# Mutational analysis of a minibinder against an Akkermansia head-tail adaptor protein

The target was the head-tail adaptor protein from Akkermansia.

Target sequence: MSLAGEIKKLLDLGDHEQEEAWGERVMVDGQECRGVFAPLEGWYEVELGGRVCKVQTSLRVRRKALKGVPAAGRKVVAVRSGRAFRIARVRDWAGDVALVLELSEV

Starting binder sequence: SNEQLRRLRILARRNGPFFQLIVNAVEPFQHRPDFLRRLVGIVERAIAQEKDPQVRQDLIEAKRIIQEVIAQ

Predicted complex (target, then binder):
Amino acid sequence: MSLAGEIKKLLDLGDHEQEEAWGERVMVDGQECRGVFAPLEGWYEVELGGRVCKVQTSLRVRRKALKGVPAAGRKVVAVRSGRAFRIARVRDWAGDVALVLELSEV
Amino acid sequence: SNEQLRRLRILARRNGPFFQLIVNAVEPFQHRPDFLRRLVGIVERAIAQEKDPQVRQDLIEAKRIIQEVIAQ
Repeated sequence: MSLAGEIKKLLDLGDHEQEEAWGERVMVDGQECRGVFAPLEGWYEVELGGRVCKVQTSLRVRRKALKGVPAAGRKVVAVRSGRAFRIARVRDWAGDVALVLELSEV
Repeated sequence: SNEQLRRLRILARRNGPFFQLIVNAVEPFQHRPDFLRRLVGIVERAIAQEKDPQVRQDLIEAKRIIQEVIAQ
């Protein structure tokens, strides 16, 4: 295994442990998975559907938990609380094992 | 911390995907010294294999930055 592969394996292990400790059930574009919510450092505003919306929340999900990279504008729902969000931006780093979805709460 | 991540990101912009993987591993796990020590071990092996003196120096600097994060 390459050294890059070893780093990716560490990331996958770390993401798994983080999901077990602090993860919660979410629906991402109709797909149920587990993810970790956190405040977005450096929040910003963006126009979504003709409205200015605050993007203050991030959601980290493992790439393997989804059937593809969800598009901006798609919905995210925290299953337990019912809190709903729209995806403002997807941070999809090439070679990373996780996606970070930057969210605006509805 | 933000300063250590900023310094790592400079190294990634100057170099390439391997350094970006280092950034990606440090950013979410800054509070996990056990995880970061394993990362240091991988970077040490990268230093030992690297033949380009400039890249090797940047790997040494990356290792130093990760160790600073561990010490916090």

All structures and changes in binding described here were predicted by computation, and none was measured.

## 1. Position 35

The binder mutation F35->L was predicted to be beneficial, and the variant became the running best. In the binder's third helix, phenylalanine had touched target L10 and G14, whereas leucine kept only L10. Binder F29 also gained contact with target D15, so the smaller hydrophobic side chain may have let the neighbouring loop settle.

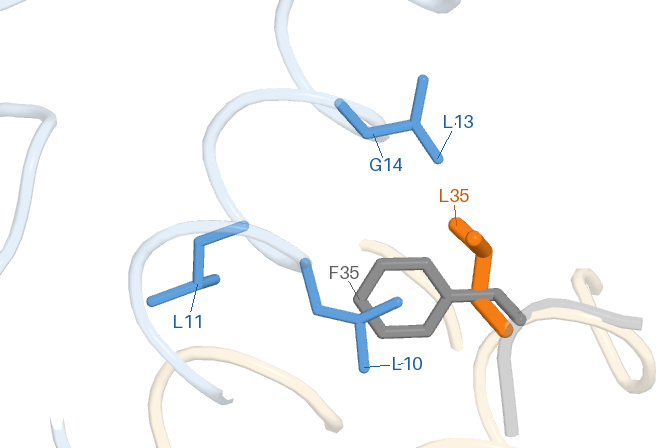
F35->L beside target L10, L11, L13 and G14, with the old side chain gray, the new one orange and target residues blue. Throughout, dashed lines are the polar contacts of just the one model drawn; a bond that most other predictions lack is treated as absent in the text.

## 2. Positions 18, 27, 29 and 39

Together, F18->Y, E27->R, F29->Y and L39->R ranked far worse than the running best. No reliable complex emerged, leaving the cause uncertain. Arginine plausibly suited neither site, since binder E27 had formed a salt bridge with target R91 and binder L39 had rested against the hydrophobic target I7.

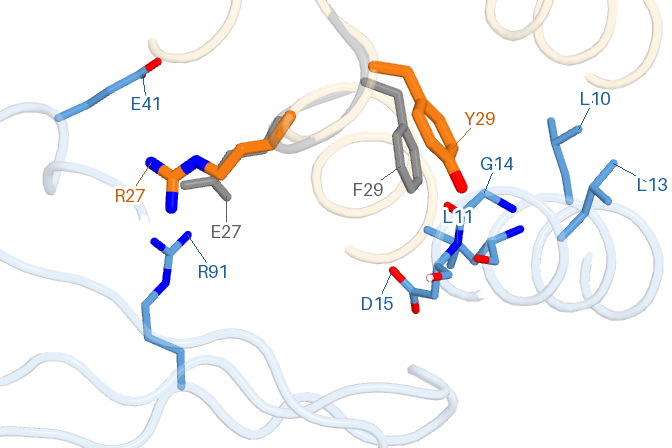
F29->Y and E27->R overlaid on the earlier pose, with target L11, G14, D15 and R91.

## 3. Positions 21, 25, 28 and 35

L21->R, A25->T, P28->K and L35->E were expected to hurt greatly, and the binder could not be placed with confidence. Charges replaced leucines that had covered target A4, I7, K8 and L10, while lysine replaced a proline beside the positive target R60. Any of these could have contributed.

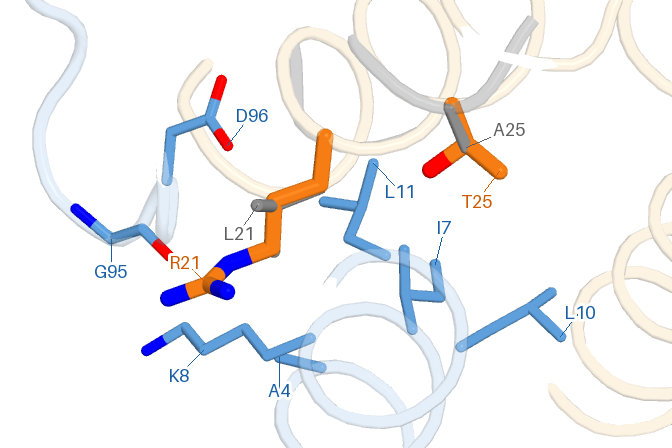
L21->R and A25->T overlaid on the earlier pose, with target A4, I7, K8 and L11.

## 4. Positions 21 and 24

The pair L21->F and N24->L, both in the second helix, was predicted to be strongly deleterious. Binder N24 had touched target W93 and hydrogen-bonded to target D96, a bond that a leucine side chain cannot make. Without a dependable pose, that loss could not be separated from the added bulk at binder position 21.

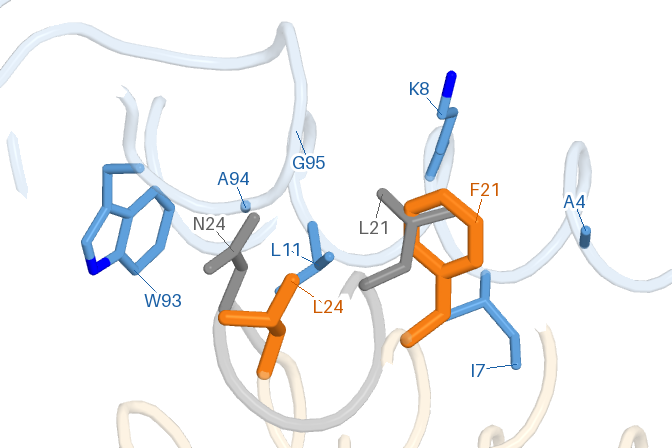
L21->F and N24->L with target I7, K8, L11 and W93.

## 5. Positions 21, 24, 38 and 42

With L21->T, N24->W, R38->V and I42->L, the design ranked far worse and its placement was uncertain. Threonine offered less hydrophobic surface to target A4 and I7, and tryptophan may have crowded target W93. The other mutations altered residues facing target L3, E6, I7 and L10, so no single cause stood out.

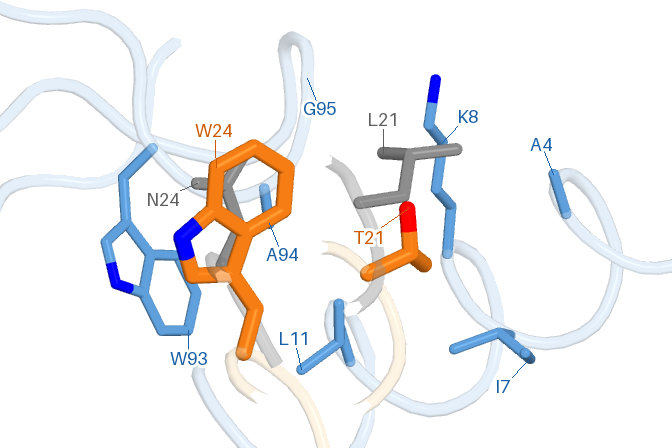
N24->W and L21->T with target A4, I7, L11 and W93.

## 6. Positions 35 and 45

L35->H and R45->K were expected to hurt substantially. Histidine still touched target L10, and lysine preserved both the contact with target L3 and the salt bridge to target E6, so the local contacts explained little. Elsewhere, binder Q20 left target W93, binder F29 left target D15, and binder N24 lost its hydrogen bond, suggesting a wider shift.

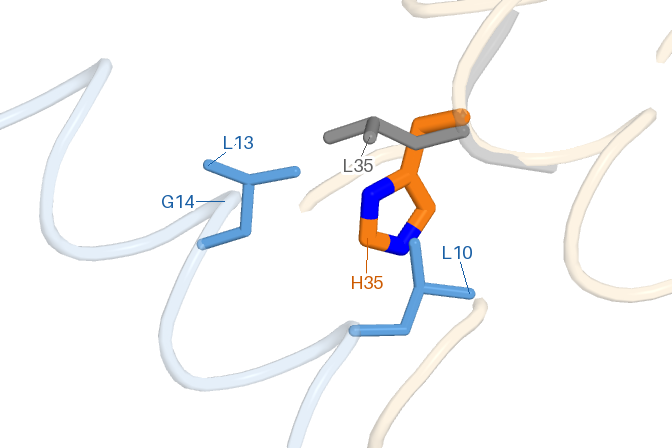
L35->H with target L10, L13 and G14.

## 7. Positions 29 and 38

Combining F29->H with R38->L gave a design that ranked worse. In the binder's loop, phenylalanine had spanned target L11, G14 and D15, but the smaller, more polar histidine reached only G14. Target L10 stayed against binder position 38 while exchanging binder L35 for I42. Reduced coverage by the loop was a plausible cause, though neither mutation was isolated.

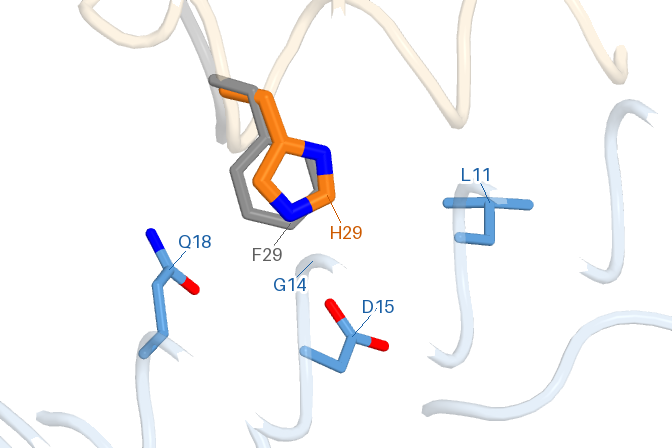
F29->H with target L11, G14, D15 and Q18.

## 8. Positions 2 and 24

N2->E with N24->L was predicted to be highly deleterious, and yielded no trustworthy pose. Binder N2, in the first helix, had only grazed target E41, although glutamate there could introduce repulsion. As in round 4, leucine removed the amide that had bonded to target D96, apparently without compensation.

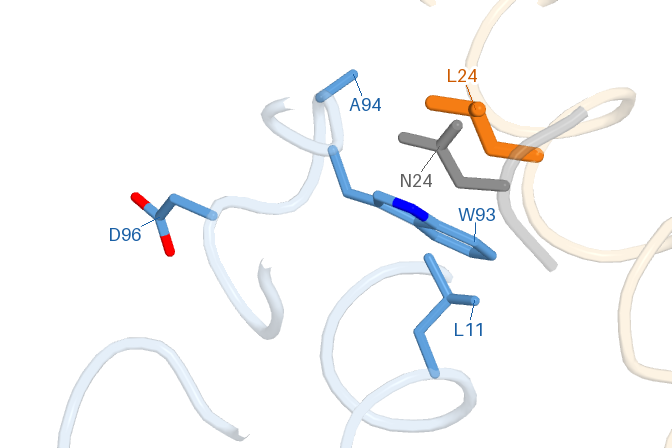
N24->L with target L11, W93, A94 and D96.

## 9. Positions 2, 5, 22 and 49

The variant carrying N2->L, L5->S, I22->E and Q49->F ranked far worse, with no well-defined binding mode. The original residues had at most brushed the target, so lost contacts did not explain the result. Polar replacements for L5 and I22 may instead have disturbed the binder's own helical packing.

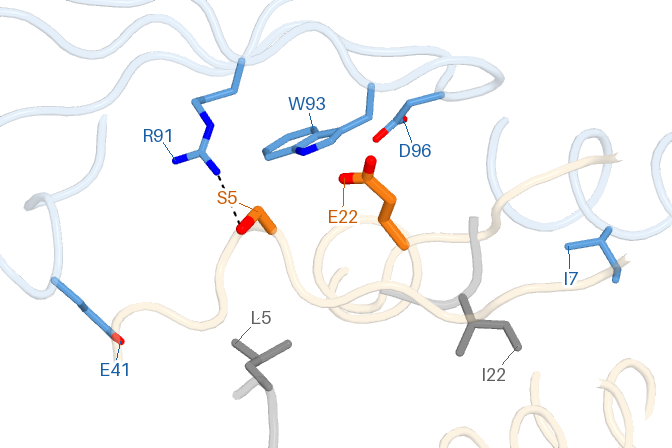
I22->E and L5->S with target I7, E41, R91 and W93.

## 10. Position 21

On its own, L21->F was expected to hurt. The ring retained leucine's contacts with target A4, I7 and K8 and added G95, but perhaps fitted awkwardly among the existing side chains. The penalty was smaller than in round 4, implying that N24->L had added to the damage there.

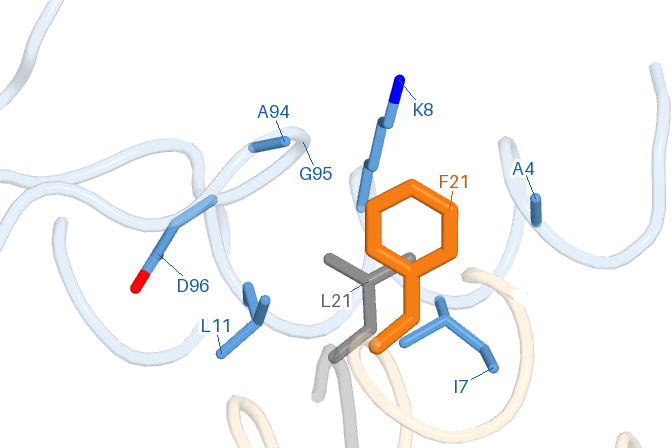
L21->F with target A4, I7, K8 and G95.

## 11. Positions 5, 28, 45 and 49

L5->Y, P28->W, R45->I and Q49->I were predicted to be severely deleterious. Isoleucine could not reproduce the salt bridge from binder R45 to target E6, and tryptophan put a large ring where proline had met target R60. The modelled complex was too uncertain to show which change mattered.

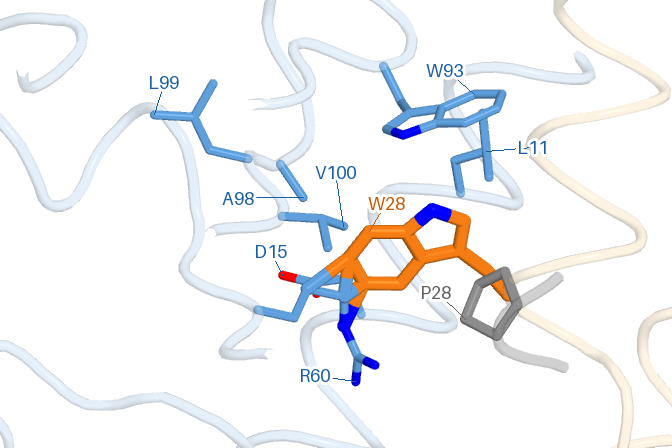
P28->W with target L11, D15, R60 and W93.

## 12. Position 18

The single mutation F18->G ranked far worse and left the binder without a credible pose. From the second helix, phenylalanine had covered target L3, A4 and I7. Glycine lacks a side chain and favors helices poorly, so with its neighbours unchanged it probably left this hydrophobic patch inadequately covered.

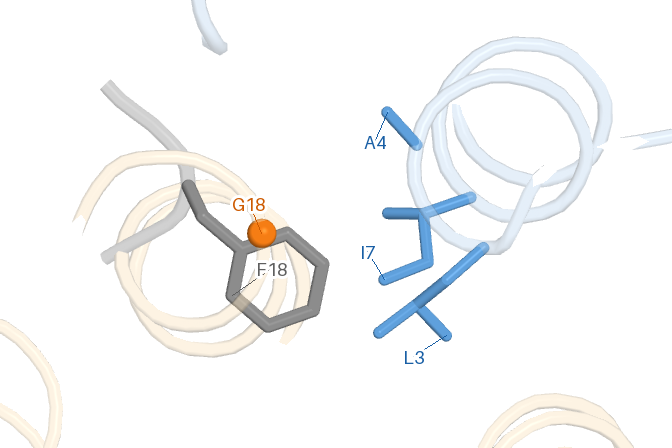
F18->G with target L3, A4 and I7.

## 13. Position 42

I42->H, in the third helix, was predicted to be deleterious. Isoleucine had lain against target L3, E6 and I7; histidine lost L3 but hydrogen-bonded to E6. Binder L21 also lost target I7, and binder N24 lost target D96. In this setting, the new bond apparently did not repay the lost packing.

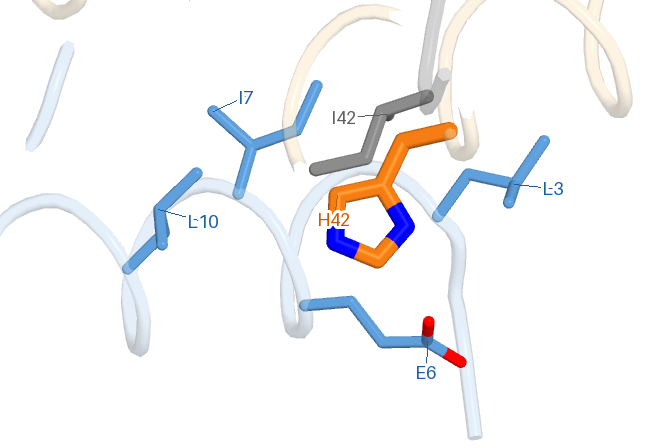
I42->H with target L3, E6, I7 and L10.

## 14. Positions 20, 24, 35 and 49

Q20->N, N24->E, Q49->R and the reversion L35->F together ranked worse. Binder F35 reached target L10, L13, G14 and E17, and binder R49 met target L3. However, binder N20 scarcely reached target W93, binder F29 lost target D15, and binder E24 lost target D96, possibly through repulsion between the acids.

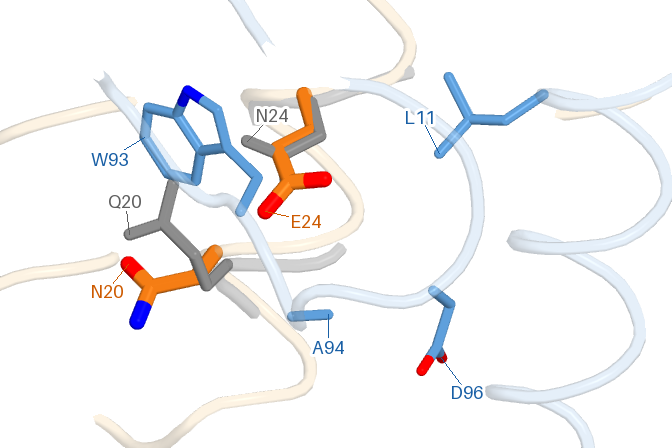
N24->E and Q20->N with target L11, W93, A94 and D96.

## 15. Positions 24 and 28

N24->L with P28->M was expected to help, and both joined F35->L in the running best. Leucine traded asparagine's contacts with target W93 and D96 for L11 and A94. Proline had touched target R60, whereas methionine reached G14, D15 and W93. Binder L21 gained target A94, and binder F29 gained target L10. Target R91 lost its salt bridge with binder E27, but also its proximity to the like-charged binder R9.

Since N24->L had appeared in two deleterious pairs, methionine may have enabled a more hydrophobic seating in which leucine became useful. Removing proline could also have relaxed the second helix, although P28->M was not tested alone.

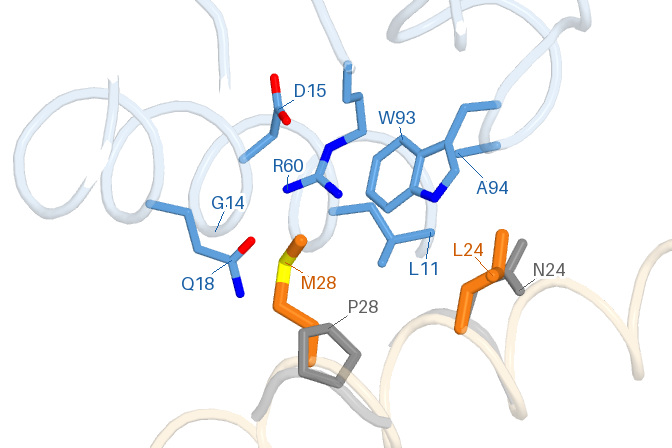
N24->L and P28->M with target L11, G14, D15, W93 and A94, the old binder overlaid on the new pose.

## 16. Positions 18, 21, 39 and 42

F18->G, L21->F, L39->V and I42->H together ranked better, and all entered the running best. Binder G18 and V39 only skimmed the target, while F21 kept target A4, I7, K8 and A94 and added L11. Binder H42 retained only target E6. Binder I22 now met target I7 and binder A46 met target L3, whereas binder A25 lost target L11 and binder R45 lost target L3 and E6.

Three of these mutations had each been deleterious alone in the earlier background. Smaller residues at binder positions 18 and 39 may have made room for F21 and let other residues approach the target helix. The mutations from round 15 may also have been necessary.

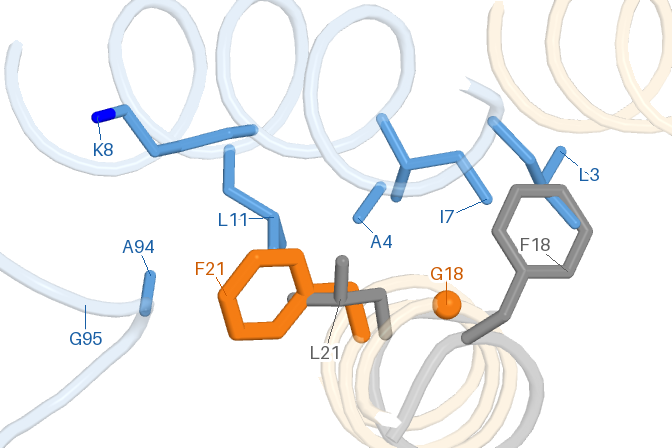
L21->F and F18->G with target L3, A4, I7, K8, L11 and A94.

## The best design and what the predictions favored

The best design overall came from round 16 and ranked far better than the start. It carried F18->G, L21->F, N24->L, P28->M, F35->L, L39->V and I42->H, and its complex was modelled with confidence.

Final binder sequence: SNEQLRRLRILARRNGPGFQFIVLAVEMFQHRPDLLRRVVGHVERAIAQEKDPQVRQDLIEAKRIIQEVIAQ

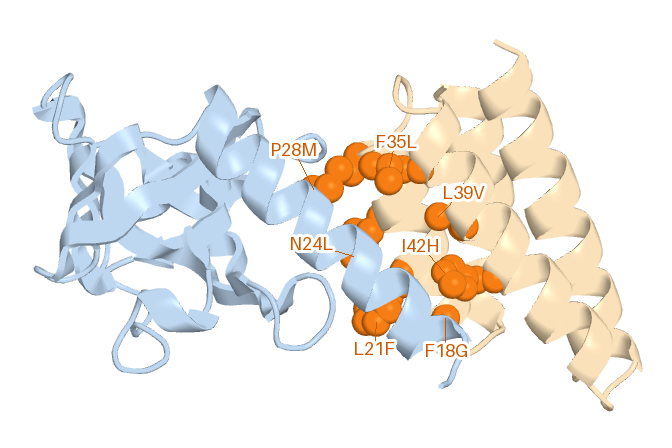
The final complex, with the target pale blue, the binder pale orange and side chains that differ from the start as orange spheres.

The predictions favored hydrophobic coverage of the target's helical face from L3 to G14, extended to W93 and A94. The binder's second helix carried much of this: P17 on target A4, aromatic F21 across target A4, I7, K8, L11 and A94, and aliphatic I22 on target I7. Further along, binder L24 bridged target L11, W93 and A94, and flexible binder M28 reached target G14, Q18 and W93.

In the binder's loop, aromatic F29 covered target L10 and G14, and positive R32 paired with target E17. The third helix supplied R38, H42 and the small A46 against target L10, E6 and L3 respectively, with leucine preferred over phenylalanine at binder position 35.

The predictions disfavored combinations that placed charges at binder positions 21, 22, 35 or 39, or more polar rings at 29 or 35. They also disfavored isolated changes in size or polarity at 18, 21 and 42, where glycine, phenylalanine and histidine were expected to help only as part of a joint repacking.